# Designing a Minibinder against a DUF493 Domain-Containing Protein

The target is a DUF493 domain-containing protein from Xanthomonadales.

Target sequence: MSAETGTDGESAQGLVFPSNHVLIAMGPADDEFRAGLLAALEQAGARRTEAAIDHRYSRTGRYQSVHVEVYVESREELEALYAVIKAHPGVVYRL

Starting binder sequence: EDELSEEQERYLRLWRELQEGIEDRLLELIDDDDYPEEVVEKIDDKVTEAFLKVPLQSENGEKELSTVIIEVIDLAAKFDDDD

Backbone model:
């Protein structure tokens, strides 16, 4: 893990910043879960792209997978958003 | 060095494929309500490891991401069959 933002090239070889990145979170299929997740990301400073929020329901409709595309300028910014998703109530899986 | 390498572009594409493949399997698993905390933690660890470690090393990024995909799918398949 690279914590230094001034290290160009080497620590960014895999991922490129700035970039658009799709965050995926799975949890209950209710609207409240999806709205709460979006609010939490916004409170954390997430910069959503113009892409529509997309979600897919599980086969039974009891769960959903929520796609949120965000613009991030650094690995630290992306990692912070993943931490928000991981901590959000109801999230079972995050990608 | 001053622009996005072909390996970095390939890695991002593979990362998206990883997300989509894992998403499909996890939507099946989650429907069975069979997602013990242990499985959730293991999947989260694998995704985090791939995200944080593989990009930094990048020499065999494609192969390492493919390995993570297989491991997560195997985890999901095991718990889908738990009953």
């Amino acid at each position: 893990m690279s914590a230094e933002t001034g290290t160009d090239g080497e620590s960014a070889q895999g991922l490129v910043f700035p970039s658009n990145h799709v965050l995926i979170a799975m949890g209950p299929a209710d609207d409240e879960f999806r709205a709460g997740l979006l609010a939490a990301l916004e409170q954390a400073g997430a910069r959503r792209t113009e892409a529509a929020i997309d979600h897919r329901y599980s086969r039974t409709g009891r769960y959903q997978s929520v796609h949120v595309e965000v613009y991030v300028e650094s690995r630290e910014e992306l990692e912070a958003l993943y931490a928000v998703i991981k901590a959000h109530p109801g999230v079972v899986y995050r990608l | 060095e001053d622009e996005l390498s072909e390996e970095q572009e390939r890695y991002l594409r593979l990362w998206r494929e990883l997300q989509e493949g894992i998403e499909d399997r996890l939507l099946e698993l989650i429907d069975d309500d069979d997602y013990p905390e242990e499985v959730v933690e293991k999947i989260d660890d694998k995704v985090t490891e791939a995200f944080l470690k593989v990009p930094l090393q990048s020499e065999n990024g494609e192969k390492e991401l493919s390995t993570v995909i297989i491991e997560v799918i195997d985890l999901a398949a095991k718990f889908d069959d738990d009953d």

Every structure and every binding effect described here was computed, not measured.

## D33P/S58F

The D33P/S58F variant, made from the starting design, was predicted to leave binding about the same, so neither mutation was carried forward. D33, in the loop after helix 1, had formed a salt bridge with target R62 and a hydrogen bond with target Y63; P33 kept no steady contact. Residue 58, in helix 2, touched nothing before or after. The loop contacts were perhaps worth little in the model, though the pairing leaves this open.

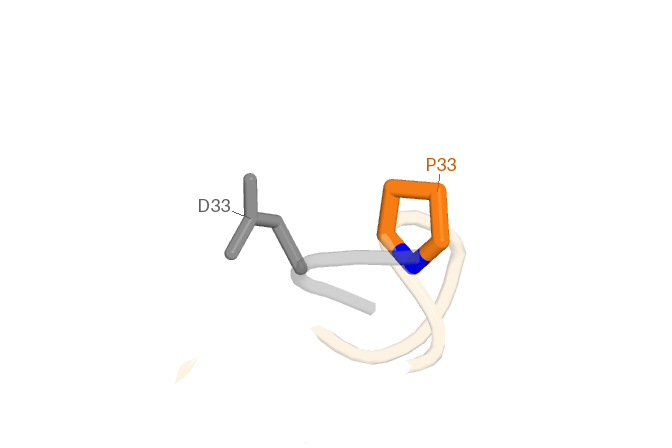
D33P in the binder loop, old side chain gray and new one orange, with no target residue close enough to be drawn in blue. Each close-up shows one of several predicted models, with close polar atoms joined by dashes; the text goes by what most predictions agree on, which may be fewer bonds.

## L12Q/Q19P/L26E

Combining L12Q, Q19P and L26E, all in helix 1, was predicted to diminish binding greatly, and the running best stood. L12 had packed against target L15, and L26 against M26 and Y93, while the Q19 side chain hydrogen-bonded to the backbone of target V22. The variant's placement on the target was too uncertain to compare contacts. Proline tends to disrupt a helix, which may have contributed, but the three effects cannot be separated.

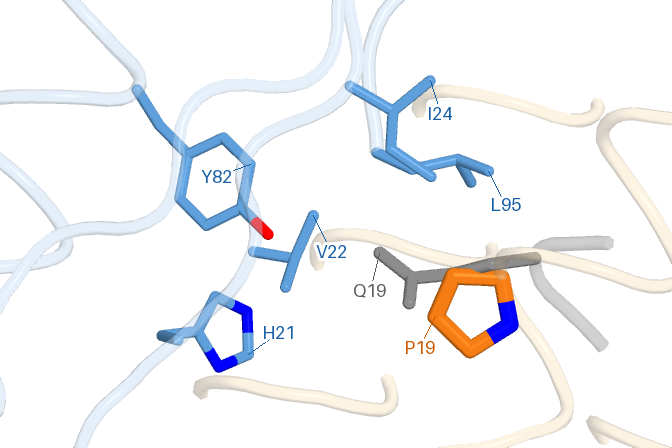
Q19P in helix 1, near target residues H21, V22, I24, Y82 and L95.

## T48H/S58L

With T48H and S58L, both in helix 2, the variant was superior by the score and became the running best, carrying both mutations forward. T48 had hydrogen-bonded to target R94. H48 gave up that bond but packed against target Y82 and R94. Residue 58 still made no steady contact. Histidine's aromatic ring may suit the tyrosine surface better than threonine's small side chain, although S58L was not tested separately.

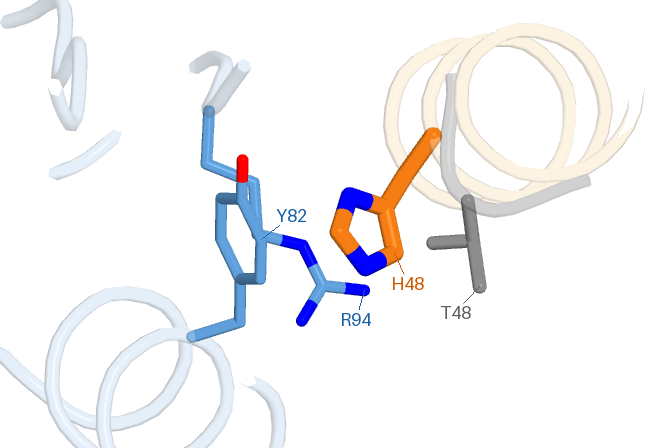
T48H in helix 2, beside target residues Y82 and R94.

## L26F/I30V/D44W

L26F and I30V in helix 1, joined by D44W in helix 2, underperformed the running best in silico and were dropped. F26 kept target M26 and Y93 but lost L95. V30 kept only Y63, where I30 had also met M26, V92 and Y93. W44 packed against Y93, R94 and L95, but the salt bridges from D44 to target K86 and R94 were gone. A neutral tryptophan cannot replace that charge pairing, one plausible reason among several.

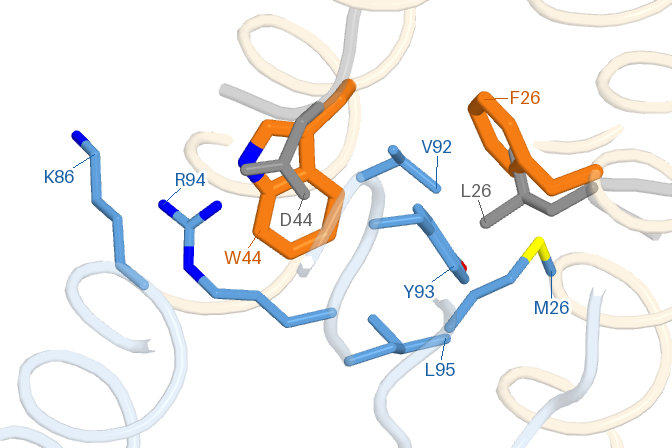
L26F and D44W, with target residues M26, K86, V92, Y93, R94 and L95.

## Q8R/Y11L/L27M

Three helix 1 mutations, Q8R, Y11L and L27M, were together predicted to improve binding, and all three entered the running best. Q8 had made only slight contact with target V16; R8 hydrogen-bonded to the backbone of target L15 and P18. L11 packed against L15 and V16, where Y11 had only brushed G14. M27 exchanged contact with target R56 for contact with Q64, keeping M26, S58 and S65. Arginine's long, polar side chain probably helped it reach the target backbone, but the gain belongs to the set.

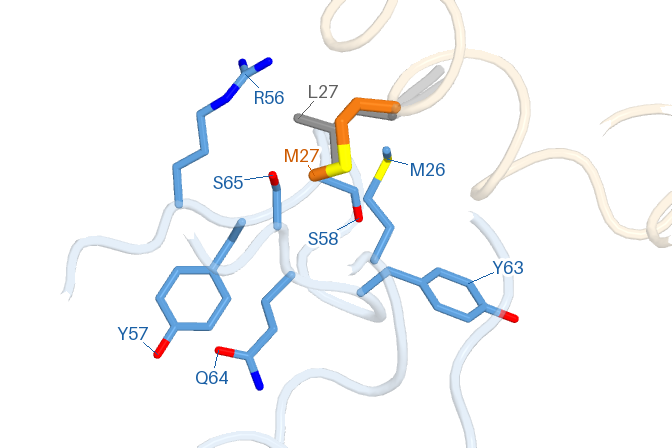
L27M in helix 1, near target residues M26, R56, Y57, S58, Y63, Q64 and S65.

## W15N/I30A/E59D

The variant with W15N and I30A in helix 1 and E59D in helix 2 was inferior by the score, leaving the running best unchanged. W15 had packed against target H21, and N15 made only marginal contact. A30 retained target M26 and Y63 but lost V92 and Y93. D59 lost both the packing against target L15 and the hydrogen bond to its backbone. All three replacements are smaller, which may explain the thinner contact.

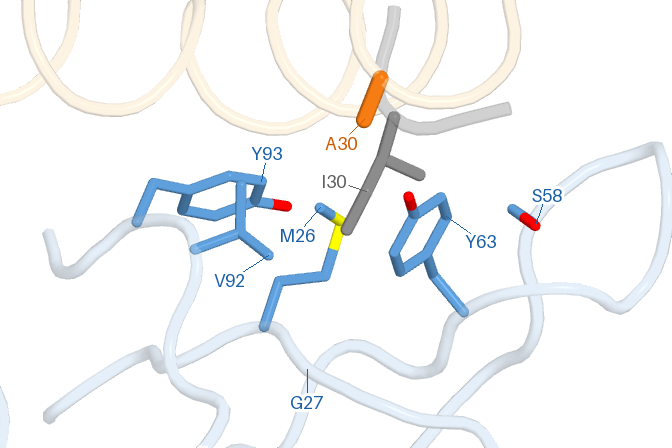
I30A in helix 1, near target residues M26, G27, S58, Y63, V92 and Y93.

## E59R/N60D

For E59R and N60D, near the end of helix 2, the model predicted impaired binding, so the running best was kept. The E59 side chain had packed against target L15 and hydrogen-bonded to its backbone; R59 made no steady contact. Residue 60 had none in either version. The lost contact at 59 is therefore the likelier cause, though N60D was never separated from it.

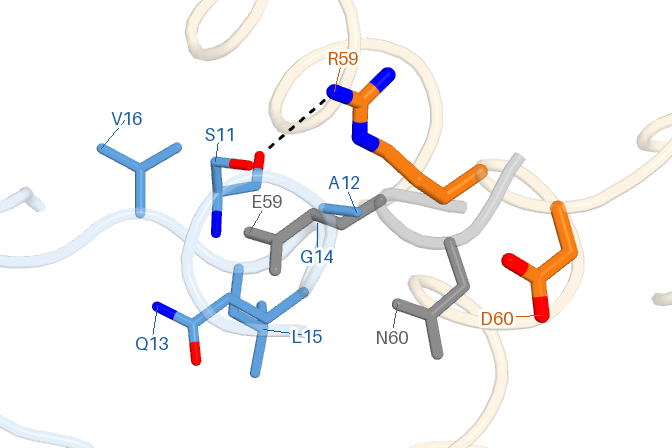
E59R and N60D in helix 2, near target residues S11, A12, Q13, G14, L15 and V16.

## L4A/R16K

Pairing L4A with R16K, both in helix 1, was predicted to impair binding, and neither was retained. L4 had only grazed target L15, and A4 made no steady contact. R16 had packed against target V22, a contact K16 did not keep. Since lysine preserves the positive charge, charge alone seems not to have been enough at position 16.

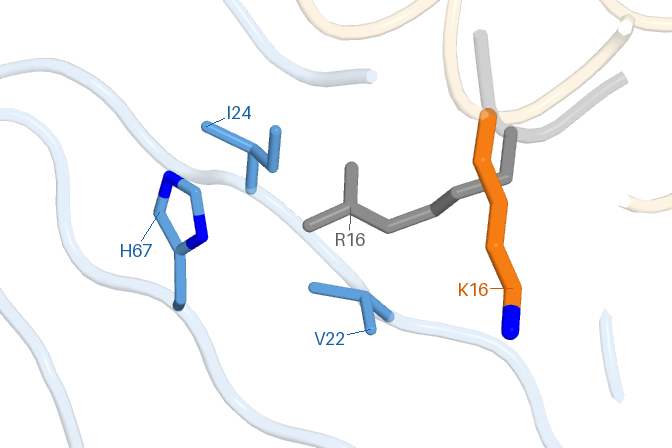
R16K in helix 1, near target residues V22, I24 and H67.

## I30M/N60M

I30M in helix 1 and N60M in helix 2 gave a variant that underperformed in silico, and the running best stayed in place. M30 kept every contact of I30, with target M26, Y63, V92 and Y93, and added G27. Residue 60 again touched nothing steadily. Binder L12 lost its contact with target S19, but the contacts as a whole do not explain the result.

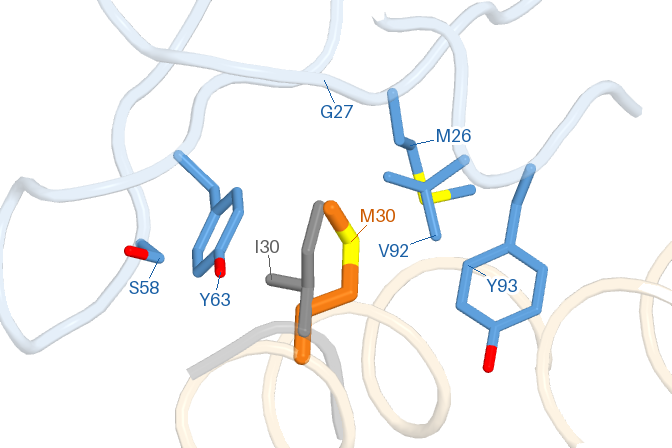
I30M in helix 1, near target residues M26, G27, S58, Y63, V92 and Y93.

## R16L/K53L

Adding R16L in helix 1 and K53L in helix 2 was predicted to diminish binding, so both were set aside. L16 lost the packing of R16 against target V22, and L53 lost a marginal contact with target R75. Elsewhere, R8 lost its hydrogen bond to the backbone of target P18, and Q19 its bond to that of L95. Leucine is shorter than arginine, which may be why it did not reach V22.

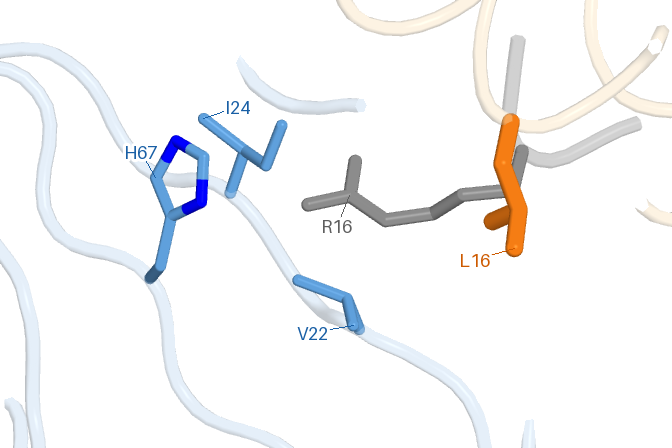
R16L in helix 1, near target residues V22, I24 and H67.

## D44N/F51K

The helix 2 pair D44N and F51K was inferior to the running best by the score and was not adopted. N44 still hydrogen-bonded to the backbone of target R94, and also to that of V92, but the salt bridges with K86 and R94 disappeared. K51 exchanged packing against target H21 and L95 for packing and a hydrogen bond with Y82. Asparagine's lack of charge accounts for the missing salt bridges and perhaps for part of the loss.

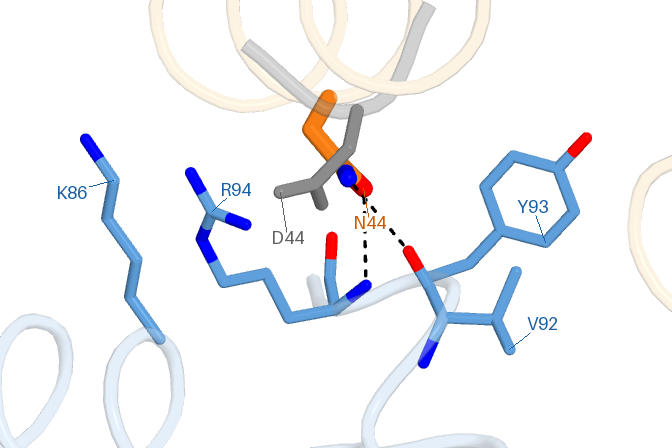
D44N in helix 2, near target residues K86, V92, Y93 and R94.

## E7G/R8L/L52F

Together, E7G and R8L in helix 1 and L52F in helix 2 were predicted to impair binding by a large margin; the running best remained. G7 lost a slight contact with target L15, and L8 lost the hydrogen bonds of R8 to the backbone of L15 and P18. F52 gained packing against target L78, yet the hydrogen bond from the residue's own backbone to R75 was lost. Leucine's side chain cannot hydrogen-bond, a likely contributor, but not one isolated here.

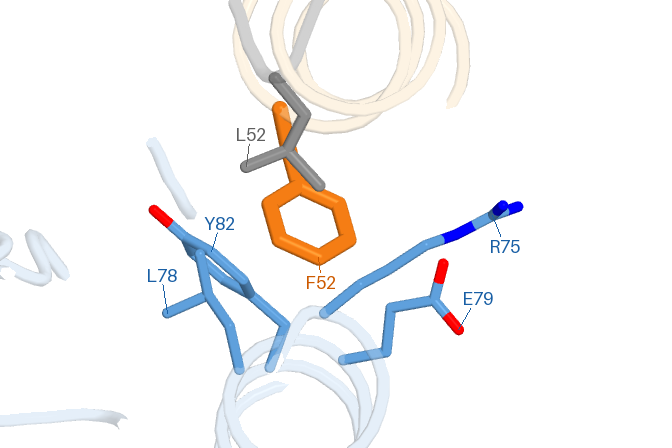
L52F in helix 2, near target residues R75, L78, E79 and Y82.

## D44N/E59P

In silico, the variant joining D44N and E59P in helix 2 underperformed the running best, which was retained. N44 again hydrogen-bonded to the backbone of target V92 and R94 without the salt bridges to K86 and R94. P59 lost all steady contact, including the E59 hydrogen bond to the backbone of target L15. Both mutations removed a negative charge and the contacts it made, so either could be responsible.

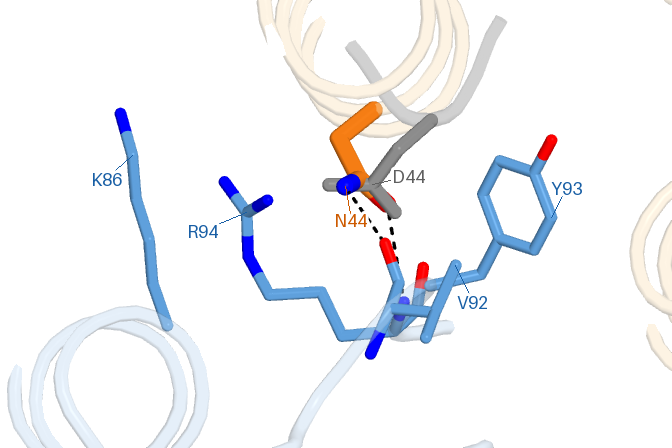
D44N in helix 2, near target residues K86, V92, Y93 and R94.

## R16K/E23L/D33N

R16K and E23L in helix 1, with D33N in the following loop, made a variant predicted to bind far less well, and none was kept. E23 had formed a salt bridge with target R56 and hydrogen bonds with S65 and H67; D33 had paired with target R62. The new placement was too uncertain for contacts to be compared. Leucine can supply neither the charge nor the hydrogen bonds of E23, a plausible but unisolated cause.

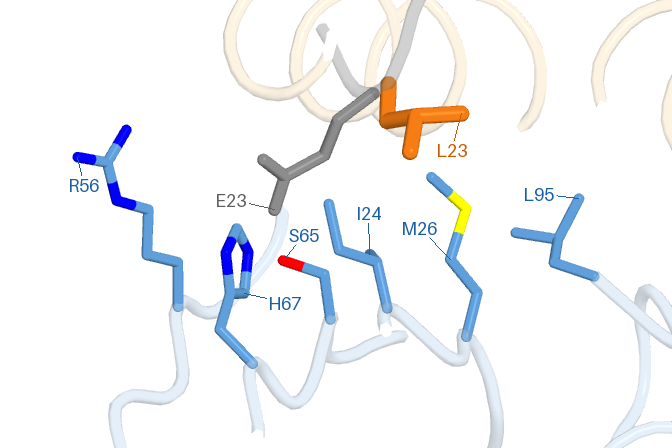
E23L in helix 1, near target residues I24, M26, R56, S65, H67 and L95.

## I30A/D33P

Putting I30A in helix 1 together with D33P in the loop was predicted to diminish binding, so the running best held. A30 touched only target Y63, losing M26, V92 and Y93. P33 lost the salt bridge with target R62. D33P had made little difference earlier alongside S58F, so the smaller side chain at position 30 is the likelier cause, though not a proven one.

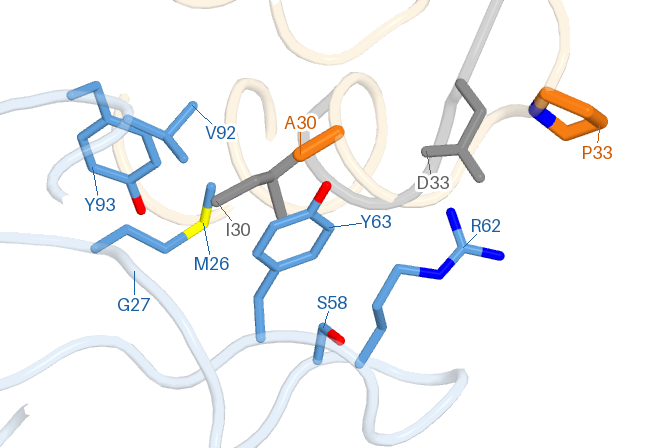
I30A and D33P, near target residues M26, G27, S58, R62, Y63, V92 and Y93.

## I30L/E59P

The I30L/E59P variant, with one mutation in each helix, was inferior by the score and was not carried forward. L30 kept target Y63, V92 and Y93 but lost M26. P59 again lost the packing against L15 and the hydrogen bond to its backbone. Leucine is close to isoleucine in size and greasiness, so the loss at 59 may have mattered more, but the pair was not split.

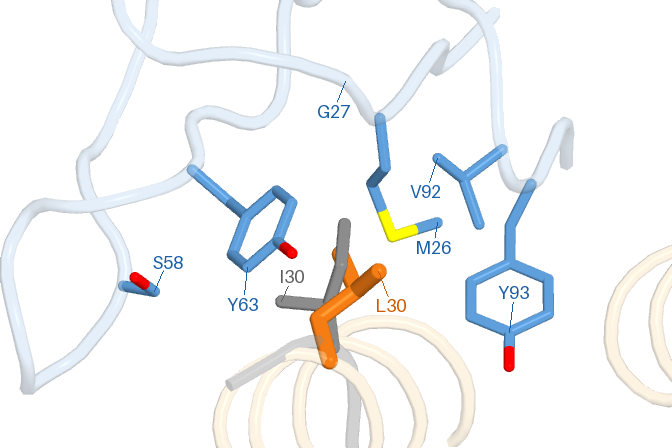
I30L in helix 1, near target residues M26, G27, S58, Y63, V92 and Y93.

## Q19F/L26D

With Q19F and L26D, both in helix 1, predicted binding fell far below that of the running best, which was kept. The binder's pose shifted. F19 packed against target L95 but lost I24 and the hydrogen bonds of Q19 to the backbone of V22 and L95. D26 still lay against target M26 and Y93. Phenylalanine's side chain cannot replace those hydrogen bonds, which may explain part of the drop.

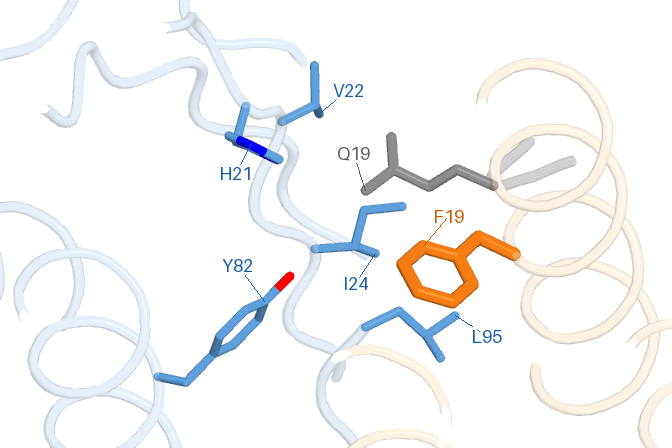
Q19F in helix 1, near target residues H21, V22, I24, Y82 and L95.

## E1S/E20S

E1S, at the start of the chain, and E20S, in helix 1, were together predicted to boost binding, and both joined the running best. Neither position made steady contact with the target, as glutamate or as serine. The contacts therefore do not explain the gain, and neither mutation can be credited alone.

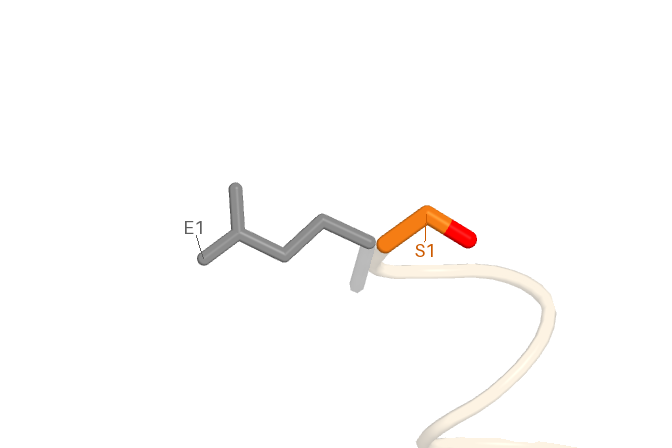
E1S at the start of the binder, with no target residue close enough to be drawn.

## E23N/I30A/L56A

Combining E23N and I30A in helix 1 with L56A in helix 2 was predicted to impair binding, and the running best was unchanged. The pose shifted. N23 hydrogen-bonded to target S65 and Y93 but lost the salt bridge with R56 and the contacts with H67. A30 kept only target Y63, and residue 56 remained marginal. Neutral asparagine cannot form a salt bridge with R56, one probable factor among the three changes.

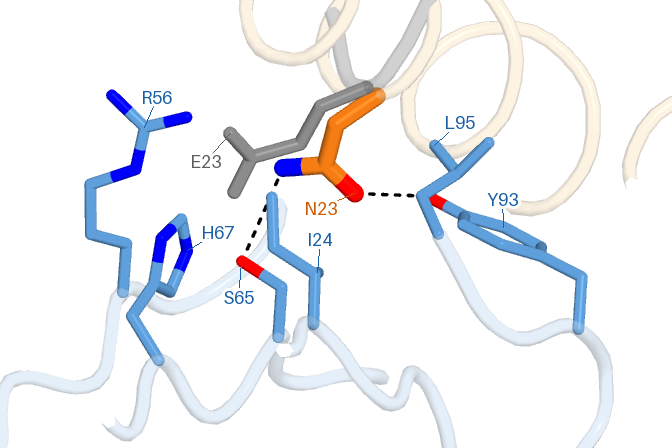
E23N in helix 1, near target residues I24, R56, S65, H67, Y93 and L95.

## The final design

The overall best was the E1S/E20S variant, which also carried T48H, S58L, Q8R, Y11L and L27M. It was predicted to bind far better than the starting design.

Final binder sequence: SDELSEERERLLRLWRELQSGIEDRLMELIDDDDYPEEVVEKIDDKVHEAFLKVPLQLENGEKELSTVIIEVIDLAAKFDDDD

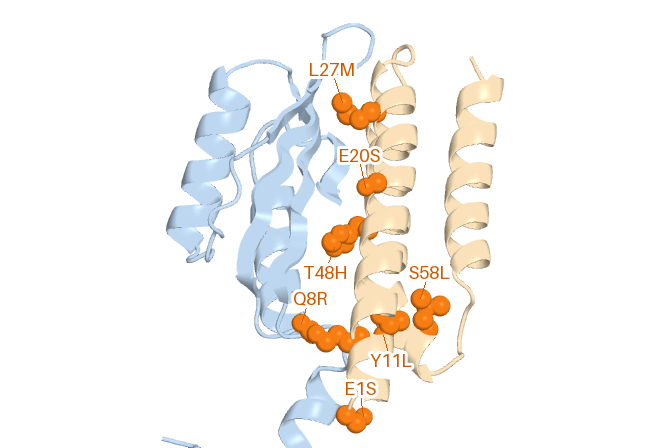
The whole final complex, target pale blue and binder pale orange, with side chains that differ from the start as orange spheres.

## What this target wants from a binder

The predictions favor a helix 1 that presents a greasy face with polar residues at chosen points. L11, L12 and W15 covered target L15, V16, S19 and H21, while L26, M27 and I30 covered M26, Y63, V92 and Y93. Isoleucine is the safest choice at 30: alanine, valine, leucine and methionine all appeared in weaker variants, though always in company. Acidic side chains at 26 are best avoided, with the same doubt.

Among the polar positions, R8 and Q19 reached the target's backbone, E23 paired with R56, and R16 packed against V22. Replacements at 16, 19 and 23 never accompanied a gain, so these residues are worth keeping. Proline at 19, within the helix, looks especially risky.

In helix 2, the predictions favor an acid at 44 facing K86 and R94, an aromatic histidine at 48 beside Y82, and glutamate at 59 against L15. Aspartate, arginine and proline at 59 all came with losses. Position 33 looked more tolerant. Finally, the gain with E1S/E20S shows that residues away from the interface also deserve testing, even when contacts cannot say why.